# Redesigning a minibinder against aldehyde-activating protein

The target is aldehyde-activating protein from Pseudomonadota.

Target sequence: MNGTCLCGTVSLTTGAQKEIGACHCTYCRRWSGGPMLAVHCGPDVTISGQDRISVYQSSDWAERAFCSNCGSHLYYKLLSNGHYFVPAGIFDTTDFELVSQIYIDKKPPYYAFANQTRTMTEQEVIAAYGTPDATSQA

Starting binder sequence: QQRRRRRRRRRRLLAALEQFLKLFFKKHGKRGKLKKARKKVRKMSLKELKEFDNRFSAFFIAQ

Computed backbone of the complex, before any changes:
Amino acid sequence: MNGTCLCGTVSLTTGAQKEIGACHCTYCRRWSGGPMLAVHCGPDVTISGQDRISVYQSSDWAERAFCSNCGSHLYYKLLSNGHYFVPAGIFDTTDFELVSQIYIDKKPPYYAFANQTRTMTEQEVIAAYGTPDATSQA
Amino acid sequence: QQRRRRRRRRRRLLAALEQFLKLFFKKHGKRGKLKKARKKVRKMSLKELKEFDNRFSAFFIAQ
Repeated sequence: MNGTCLCGTVSLTTGAQKEIGACHCTYCRRWSGGPMLAVHCGPDVTISGQDRISVYQSSDWAERAFCSNCGSHLYYKLLSNGHYFVPAGIFDTTDFELVSQIYIDKKPPYYAFANQTRTMTEQEVIAAYGTPDATSQA
Repeated sequence: QQRRRRRRRRRRLLAALEQFLKLFFKKHGKRGKLKKARKKVRKMSLKELKEFDNRFSAFFIAQ
């Protein structure tokens, strides 16, 4: 999969992914201007134009990056494992499915997705890290 | 030889995950839950740790 910022200065290449998650948290909404519709790309993302990226460390565990020229939001990176979460809209492909929403209790009342998805509240996200009966699989 | 490579990968992944858990639970004021979480992940195999890490990476924490 290939994606570019709005001005074309920065590009990303990564493996094919089909699934999008939405984050409704206040930080994602302030950064993105709405919920962040993210593709979980894992650690293997190749970036061209790296010298044209501004990086903001948004917490002790995460960075957010954007194009220095056009401001396009390029990724959220989880520092513990180096996984990239990339806004779906910067990829050339649109072959994605919205499958999950997190921080649904932080979603403002003025929008809702028509998609049927699993959801998690903030407390459910915290609980999932705190009580990992984590090996339950489908 | 593969077994040694798996043990090294497991150790590195476990260390990274434990560092994340410390930072995450410190921020949320849930230090009592950190001890239980660390005990649980220390018992996981490499396969279980990869699945846990990948699953919880998908719930990224915007802070």

All structures and binding changes here come from a computer model's assessment of predicted interfaces, and none is measured.

## Design 1: D to S at position 53, F to E at 56, F to M at 60, I to M at 61

Three mutations fall in the binder's third helix and one in the following loop. The starting binder, our first incumbent, cannot be placed reliably on the target, so its contacts are unknown.

With these mutations, the binder is predicted to bind less readily, and they are dropped. Its placement remains uncertain, leaving no contacts to explain the decline.

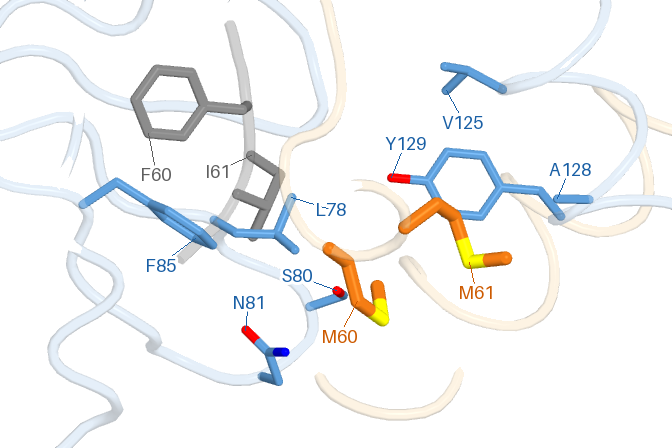
Mutations to M at positions 60 and 61 near target L78, F85 and Y129, with the old binder overlaid on the new pose (old side chains gray, new ones orange, target residues blue). In every panel, a dashed line is a polar contact in that particular model; some don't hold up in repeat predictions, and the text doesn't count them.

## Design 2: F to M at position 56

Binder F56, in the third helix, has no contacts that can be trusted. The binder with M here is predicted to outbind the incumbent, and replaces it.

A well-defined complex emerges, with M56 resting against target A128 and Y129 and its backbone hydrogen-bonding to that tyrosine. A flexible, nonpolar chain may settle here more easily than a rigid ring.

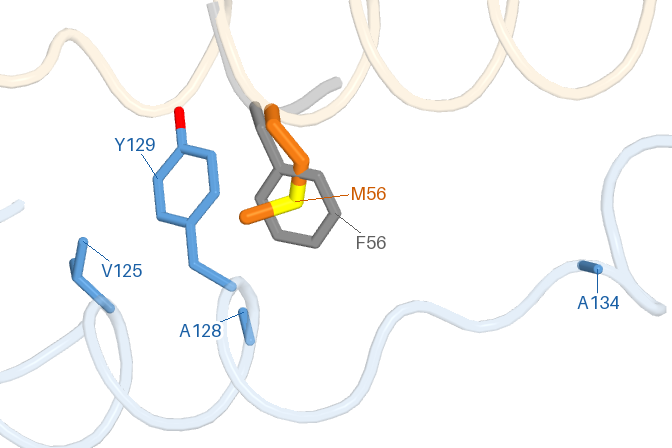
F to M at position 56, beside target A128 and Y129.

## Design 3: L to I at position 23, H to N at 28, K to G at 47, F to L at 52

In the first helix, binder L23 touches target D60 and W61, and H28 touches target E122 and I126. In the third, K47 has no lasting partner, while F52 meets target Y129 and P132.

The predicted effect on affinity is detrimental, so the incumbent stays. The binder loses its defined placement. Altering three contacts while adding a helix-weakening glycine offers several possible causes, none isolated.

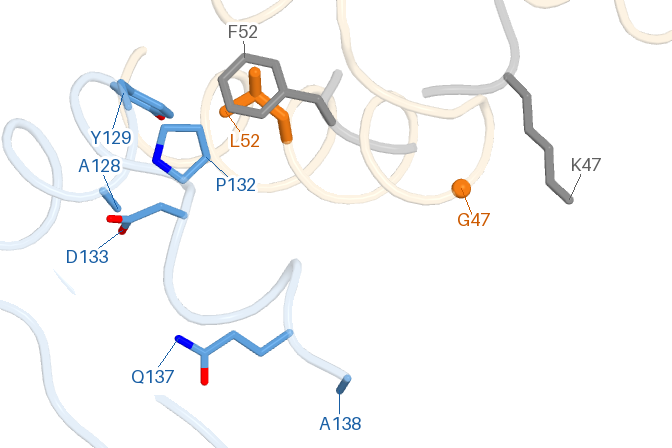
F to L at position 52 and K to G at 47, with target Y129 and P132.

## Design 4: H to Y at position 28, F to M at 60

Binder H28 lies against target E122 and I126, and binder F60 sits among target C23, M36, Y76 and F85. These mutations may render the binder more potent at binding, the model predicts, and both are kept.

Y28 retains the same partners. M60 occupies a different patch, target W61, L78 and Y129, with a backbone hydrogen bond to target Y76. Binder Q63 also gains a hydrogen bond to target Y27. The binder's tail may be better seated, though neither mutation can take sole credit.

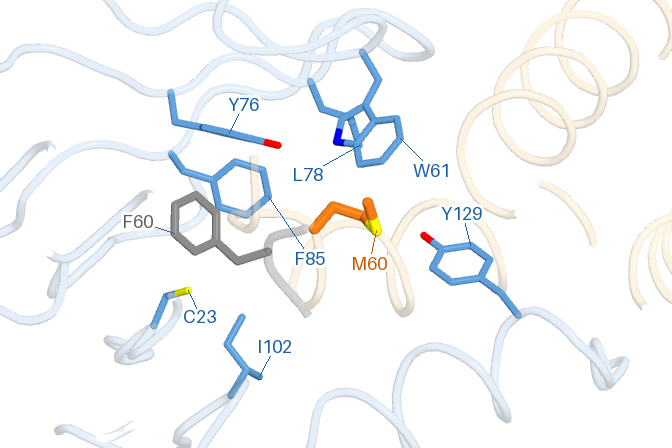
F to M at position 60, among target W61, Y76, L78 and Y129.

## Design 5: L to V at position 21, A to Y at 37

Binder L21, in the first helix, touches target Y129, while A37, in the second, touches target G130 and P132. This design is a computed regression from the incumbent and is set aside.

V21 still meets target Y129, and Y37 reaches target Y129 and P132. The contacts do not explain the loss, although valine's poor fit to helices could contribute.

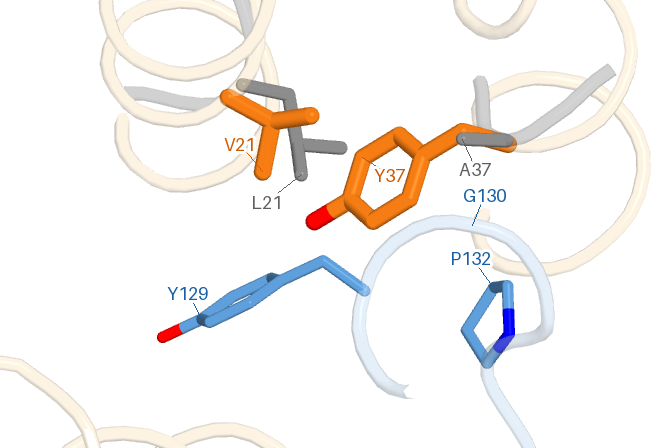
A to Y at position 37 and L to V at 21, with target Y129, G130 and P132.

## Design 6: K to W at position 33, V to Y at 41, M to F at 56, Q to M at 63

In the second helix, binder K33 touches target I126 and V41 touches target P132. M56 lies on target A128 and Y129, and the terminal Q63 hydrogen-bonds to target Y27 and S58.

So mutated, the binder is expected to bind less readily, and the incumbent holds. W33 spreads over target I126, A127 and G130, and Y41 bonds to the backbone of target Y129. However, F56 loses target A128 and M63 loses the bond to target Y27, which may outweigh the added aromatic surface.

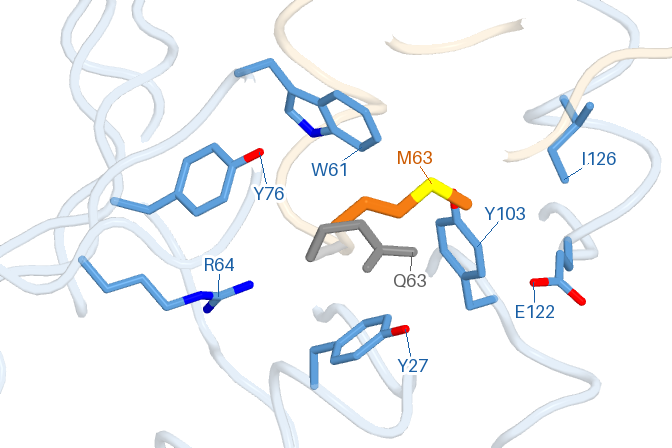
Q to M at position 63, with target Y27, W61 and Y103.

## Design 7: K to E at position 27, N to S at 54

Binder K27, in the first helix, leans on target W61, and N54, in the third, only grazes target H40 and H83. The binder with these mutations roughly matches the incumbent in predicted binding, and neither is retained.

E27 still touches target W61, and S54 brushes target H40. Tolerance of the charge reversal suggests that position 27 works mainly through its side chain's carbon stretch.

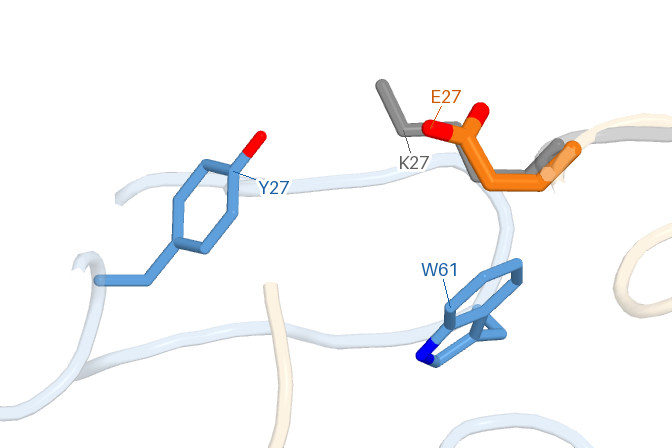
K to E at position 27, with target Y27 and W61.

## Design 8: F to L at position 52, R to N at 55

In the third helix, binder F52 covers target Y129 and P132, and R55 hydrogen-bonds to the backbone of target D133. The modelled effect on affinity is strongly detrimental, and both mutations are discarded.

No reliable complex remains, as in design 3, which also carries L52. The ring may be an anchor, but the shorter N55 may also be unable to reach the target backbone.

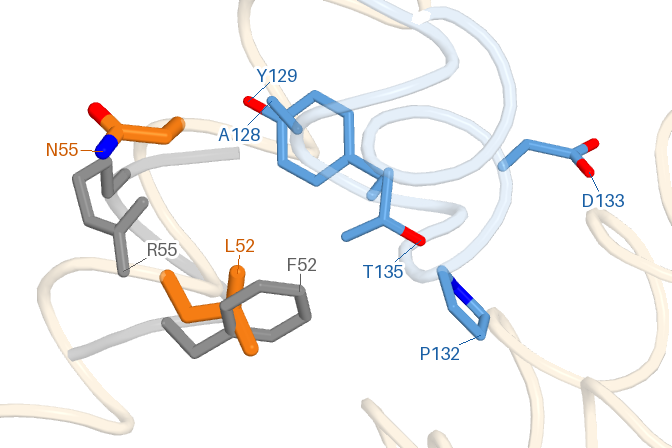
F to L at position 52 and R to N at 55, with target Y129, P132 and D133.

## Design 9: K to Y at position 30, A to L at 58, A to W at 62

Binder K30, in the second helix, skims target I126, and A58, in the third, skims target H40, F85 and I102. In the tail, A62 fits against target C25 and Y103, its backbone bonded to target W61.

These mutations are predicted to render the binder less potent at binding, so none is kept. Y30 bonds to target E122, and L58 meets target H40. W62 reaches target C23 and C28, and its backbone bond switches to target Y76. Binder F24 and F25 lose target Y129 and G130 respectively, suggesting that the added bulk shifts the first helix.

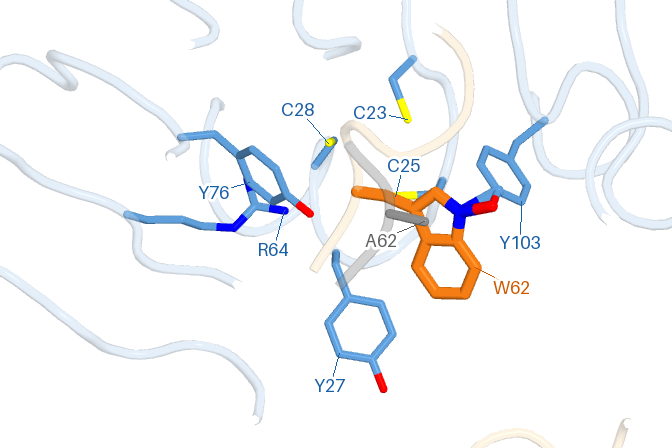
A to W at position 62, among target C23, C25, C28 and Y103.

## Design 10: A to G at position 16, K to M at 30

Binder A16, in the first helix, makes only glancing contact with target S80, as K30 does with target I126. Computed binding shows essentially no change from the incumbent, which stays.

G16 remains marginal, while M30 rests more fully on target I126. That nonpolar contact may be too peripheral to matter, or glycine's flexibility may offset it.

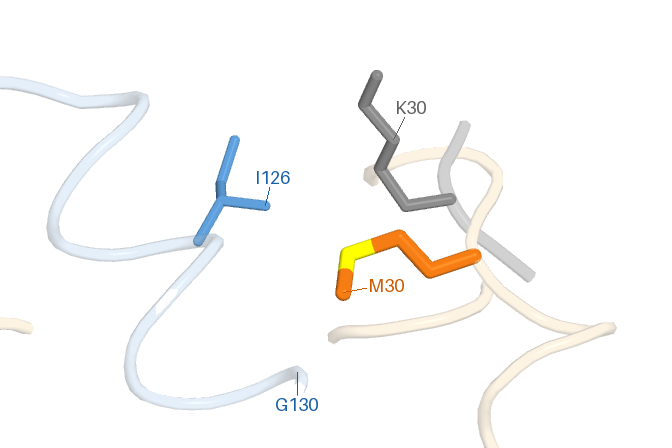
K to M at position 30, beside target I126 and G130.

## Design 11: F to M at position 20, F to W at 59

Binder F20, in the first helix, touches target W61, S80 and Y129. F59, in the third, lies on target I102, M120 and V125.

The mutated binder is expected to bind much as before and is not adopted. M20 gives up target Y129, while W59 adds target A128 and a backbone bond to target Y103. Gains and losses may cancel.

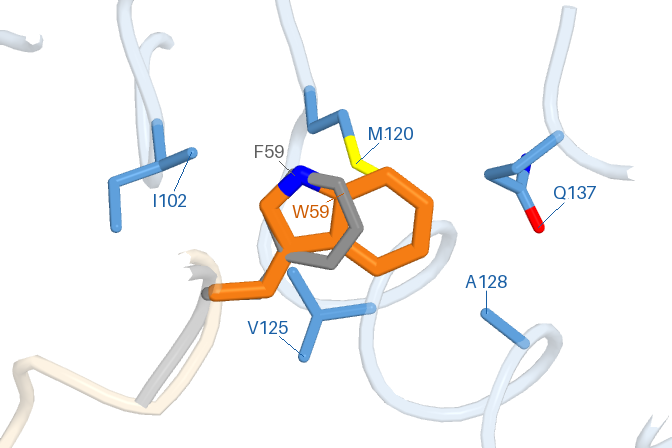
F to W at position 59, with target I102, M120, V125 and A128.

## Design 12: F to S at position 20, A to Y at 37

Binder F20 sits against target W61, S80 and Y129, and A37 against target G130 and P132. The binder with this pair outbinds the incumbent in the model and takes its place.

S20 hydrogen-bonds to target S80 and, through its backbone, to target Y129. Y37 lies along target G130 and T131. Since Y37 also appears in the unsuccessful design 5, either serine drives the gain or tyrosine's value depends on its neighbors.

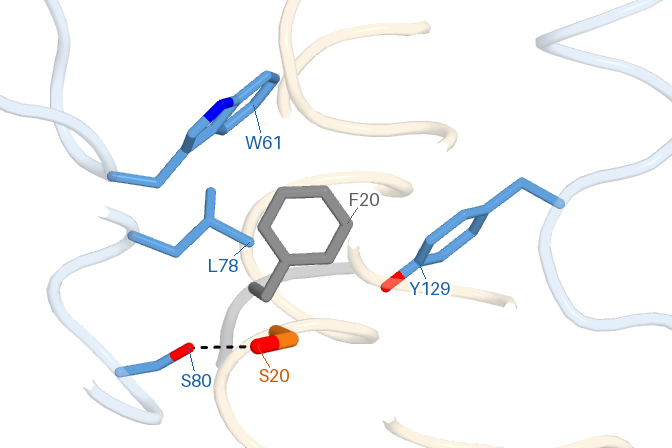
F to S at position 20, near target W61, S80 and Y129.

## Design 13: F to L at positions 25 and 59, M to F at 60, I to A at 61

Binder F25 touches target Y129, and F59 spans a broad target patch including M120, V125, A128 and Y129. M60 meets target W61, L78 and Y129, while I61 nestles among target C23, Y76, F85 and I102.

The expected effect on affinity is severely detrimental, and the incumbent remains. L25 has no stable contact, L59 keeps only target M120 and V125, F60 loses target Y129, and A61 loses target C23 and I102. Giving up so much nonpolar contact at once is the likely cause.

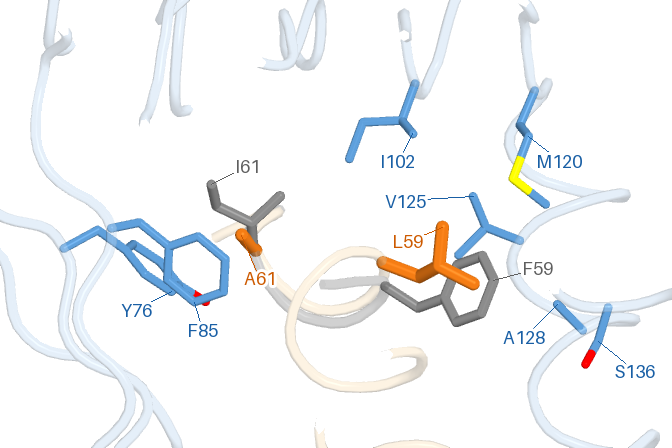
F to L at position 59 and I to A at 61, with target Y76, F85, M120 and V125.

## Design 14: M to E at position 56, A to R at 58

Binder M56 now rests on target Y129 and G130, and A58 on target S136. The prediction is that these mutations render the binder far less potent at binding, so they are dropped.

The complex is no longer well defined. Two new charges may be costly to shield from water in this arrangement, but there are no dependable contacts to confirm that.

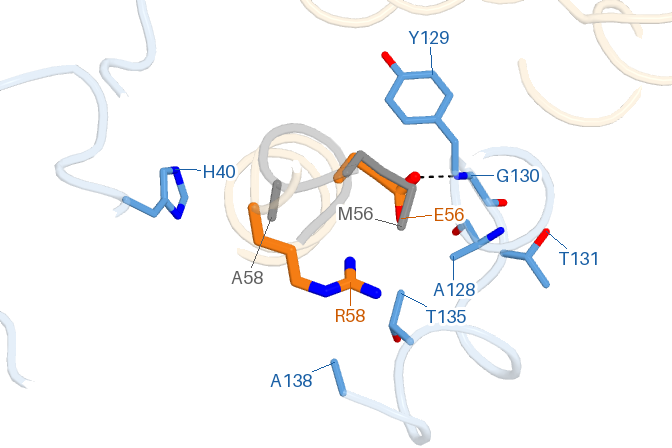
M to E at position 56 and A to R at 58, with target H40, Y129 and G130.

## Design 15: A to R at position 58, F to L at 59, I to M at 61

Binder A58 touches target S136, F59 covers the patch around target M120 and V125, and I61 contacts target C23, Y76, F85 and I102. This design is a predicted improvement and becomes the incumbent.

R58 hydrogen-bonds to target H40 and lies against target F85. L59 holds target M120, V125, A128 and Y129, and M61 trades target I102 for A38. Binder A62 gains backbone bonds to target W61 and Y76. Each mutation appears earlier in a losing design, so the benefit probably depends on their fit together.

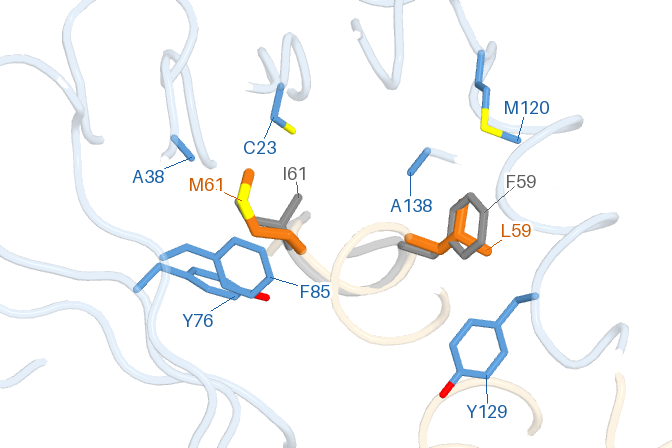
F to L at position 59 and I to M at 61, with target A38, Y76, F85 and M120.

## Design 16: L to A at position 21, F to Y at 25, K to R at 27, M to E at 56

Binder L21, F25 and M56 all touch target Y129, with M56 also reaching target G130. Binder K27 leans on target W61.

With all four mutations, the binder is predicted to bind more readily, and they are kept. The backbone of A21 bonds to target Y129, while Y25 and E56 bond to the target backbone at Y129 and G130 respectively. R27 stays on target W61. These new hydrogen bonds may secure the target loop, and the changed surroundings may explain why E56 is accommodated here, unlike in designs 1 and 14.

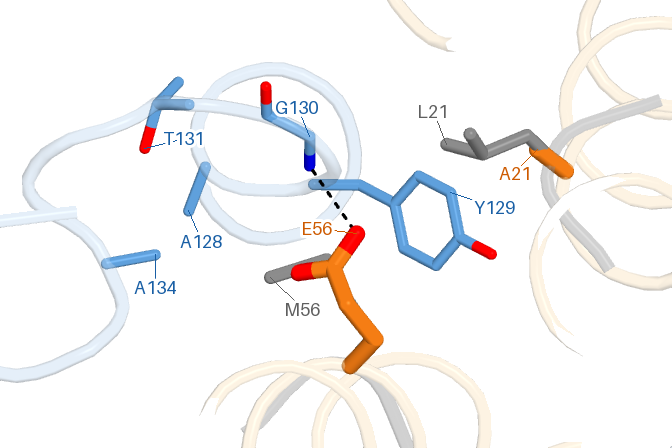
M to E at position 56 and L to A at 21, beside target Y129 and G130.

## The final design

Design 16 is the best overall, with a confidently modelled interface and far better predicted binding than the start.

Final binder sequence: QQRRRRRRRRRRLLAALEQSAKLFYKRYGKRGKLKKYRKKVRKMSLKELKEFDNRESRLMMAQ

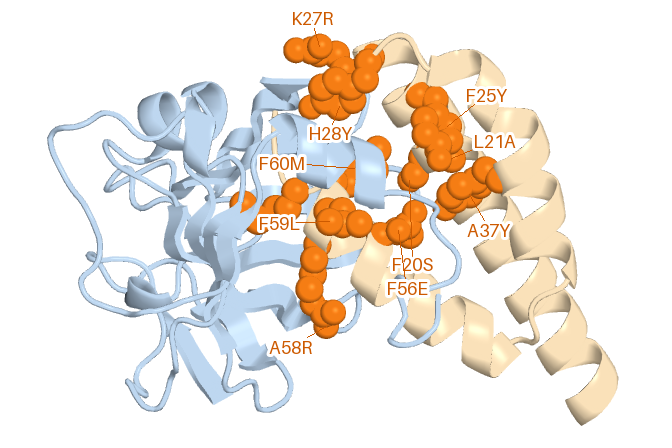
The final complex, with the target pale blue, the binder pale orange and side chains that differ from the start as orange spheres.

## What this target wants from a binder

The predictions favor surrounding target Y129 and W61. Binder F24 and M60 touch both, while A21, Y25 and E56 hydrogen-bond to the target's Y129–G130 loop, with binder aromatics Y37 and F52 alongside.

Near the tail, they favor medium-sized nonpolar side chains: L59 on target M120 and V125, and M61 among target C23, A38, Y76 and F85. Binder R58 supplies a long polar reach to target H40, and the backbones of M60 and the small A62 bond to target W61 and Y76.

The predictions discourage F at positions 56 and 60, shrinking 52 and 55 together, A at 61 and W at 62. Only position 56 is ever mutated alone, so the other preferences belong to combinations. Charge at 56 and 58 needs particular care, as it is favored only in designs where it finds a hydrogen-bond partner.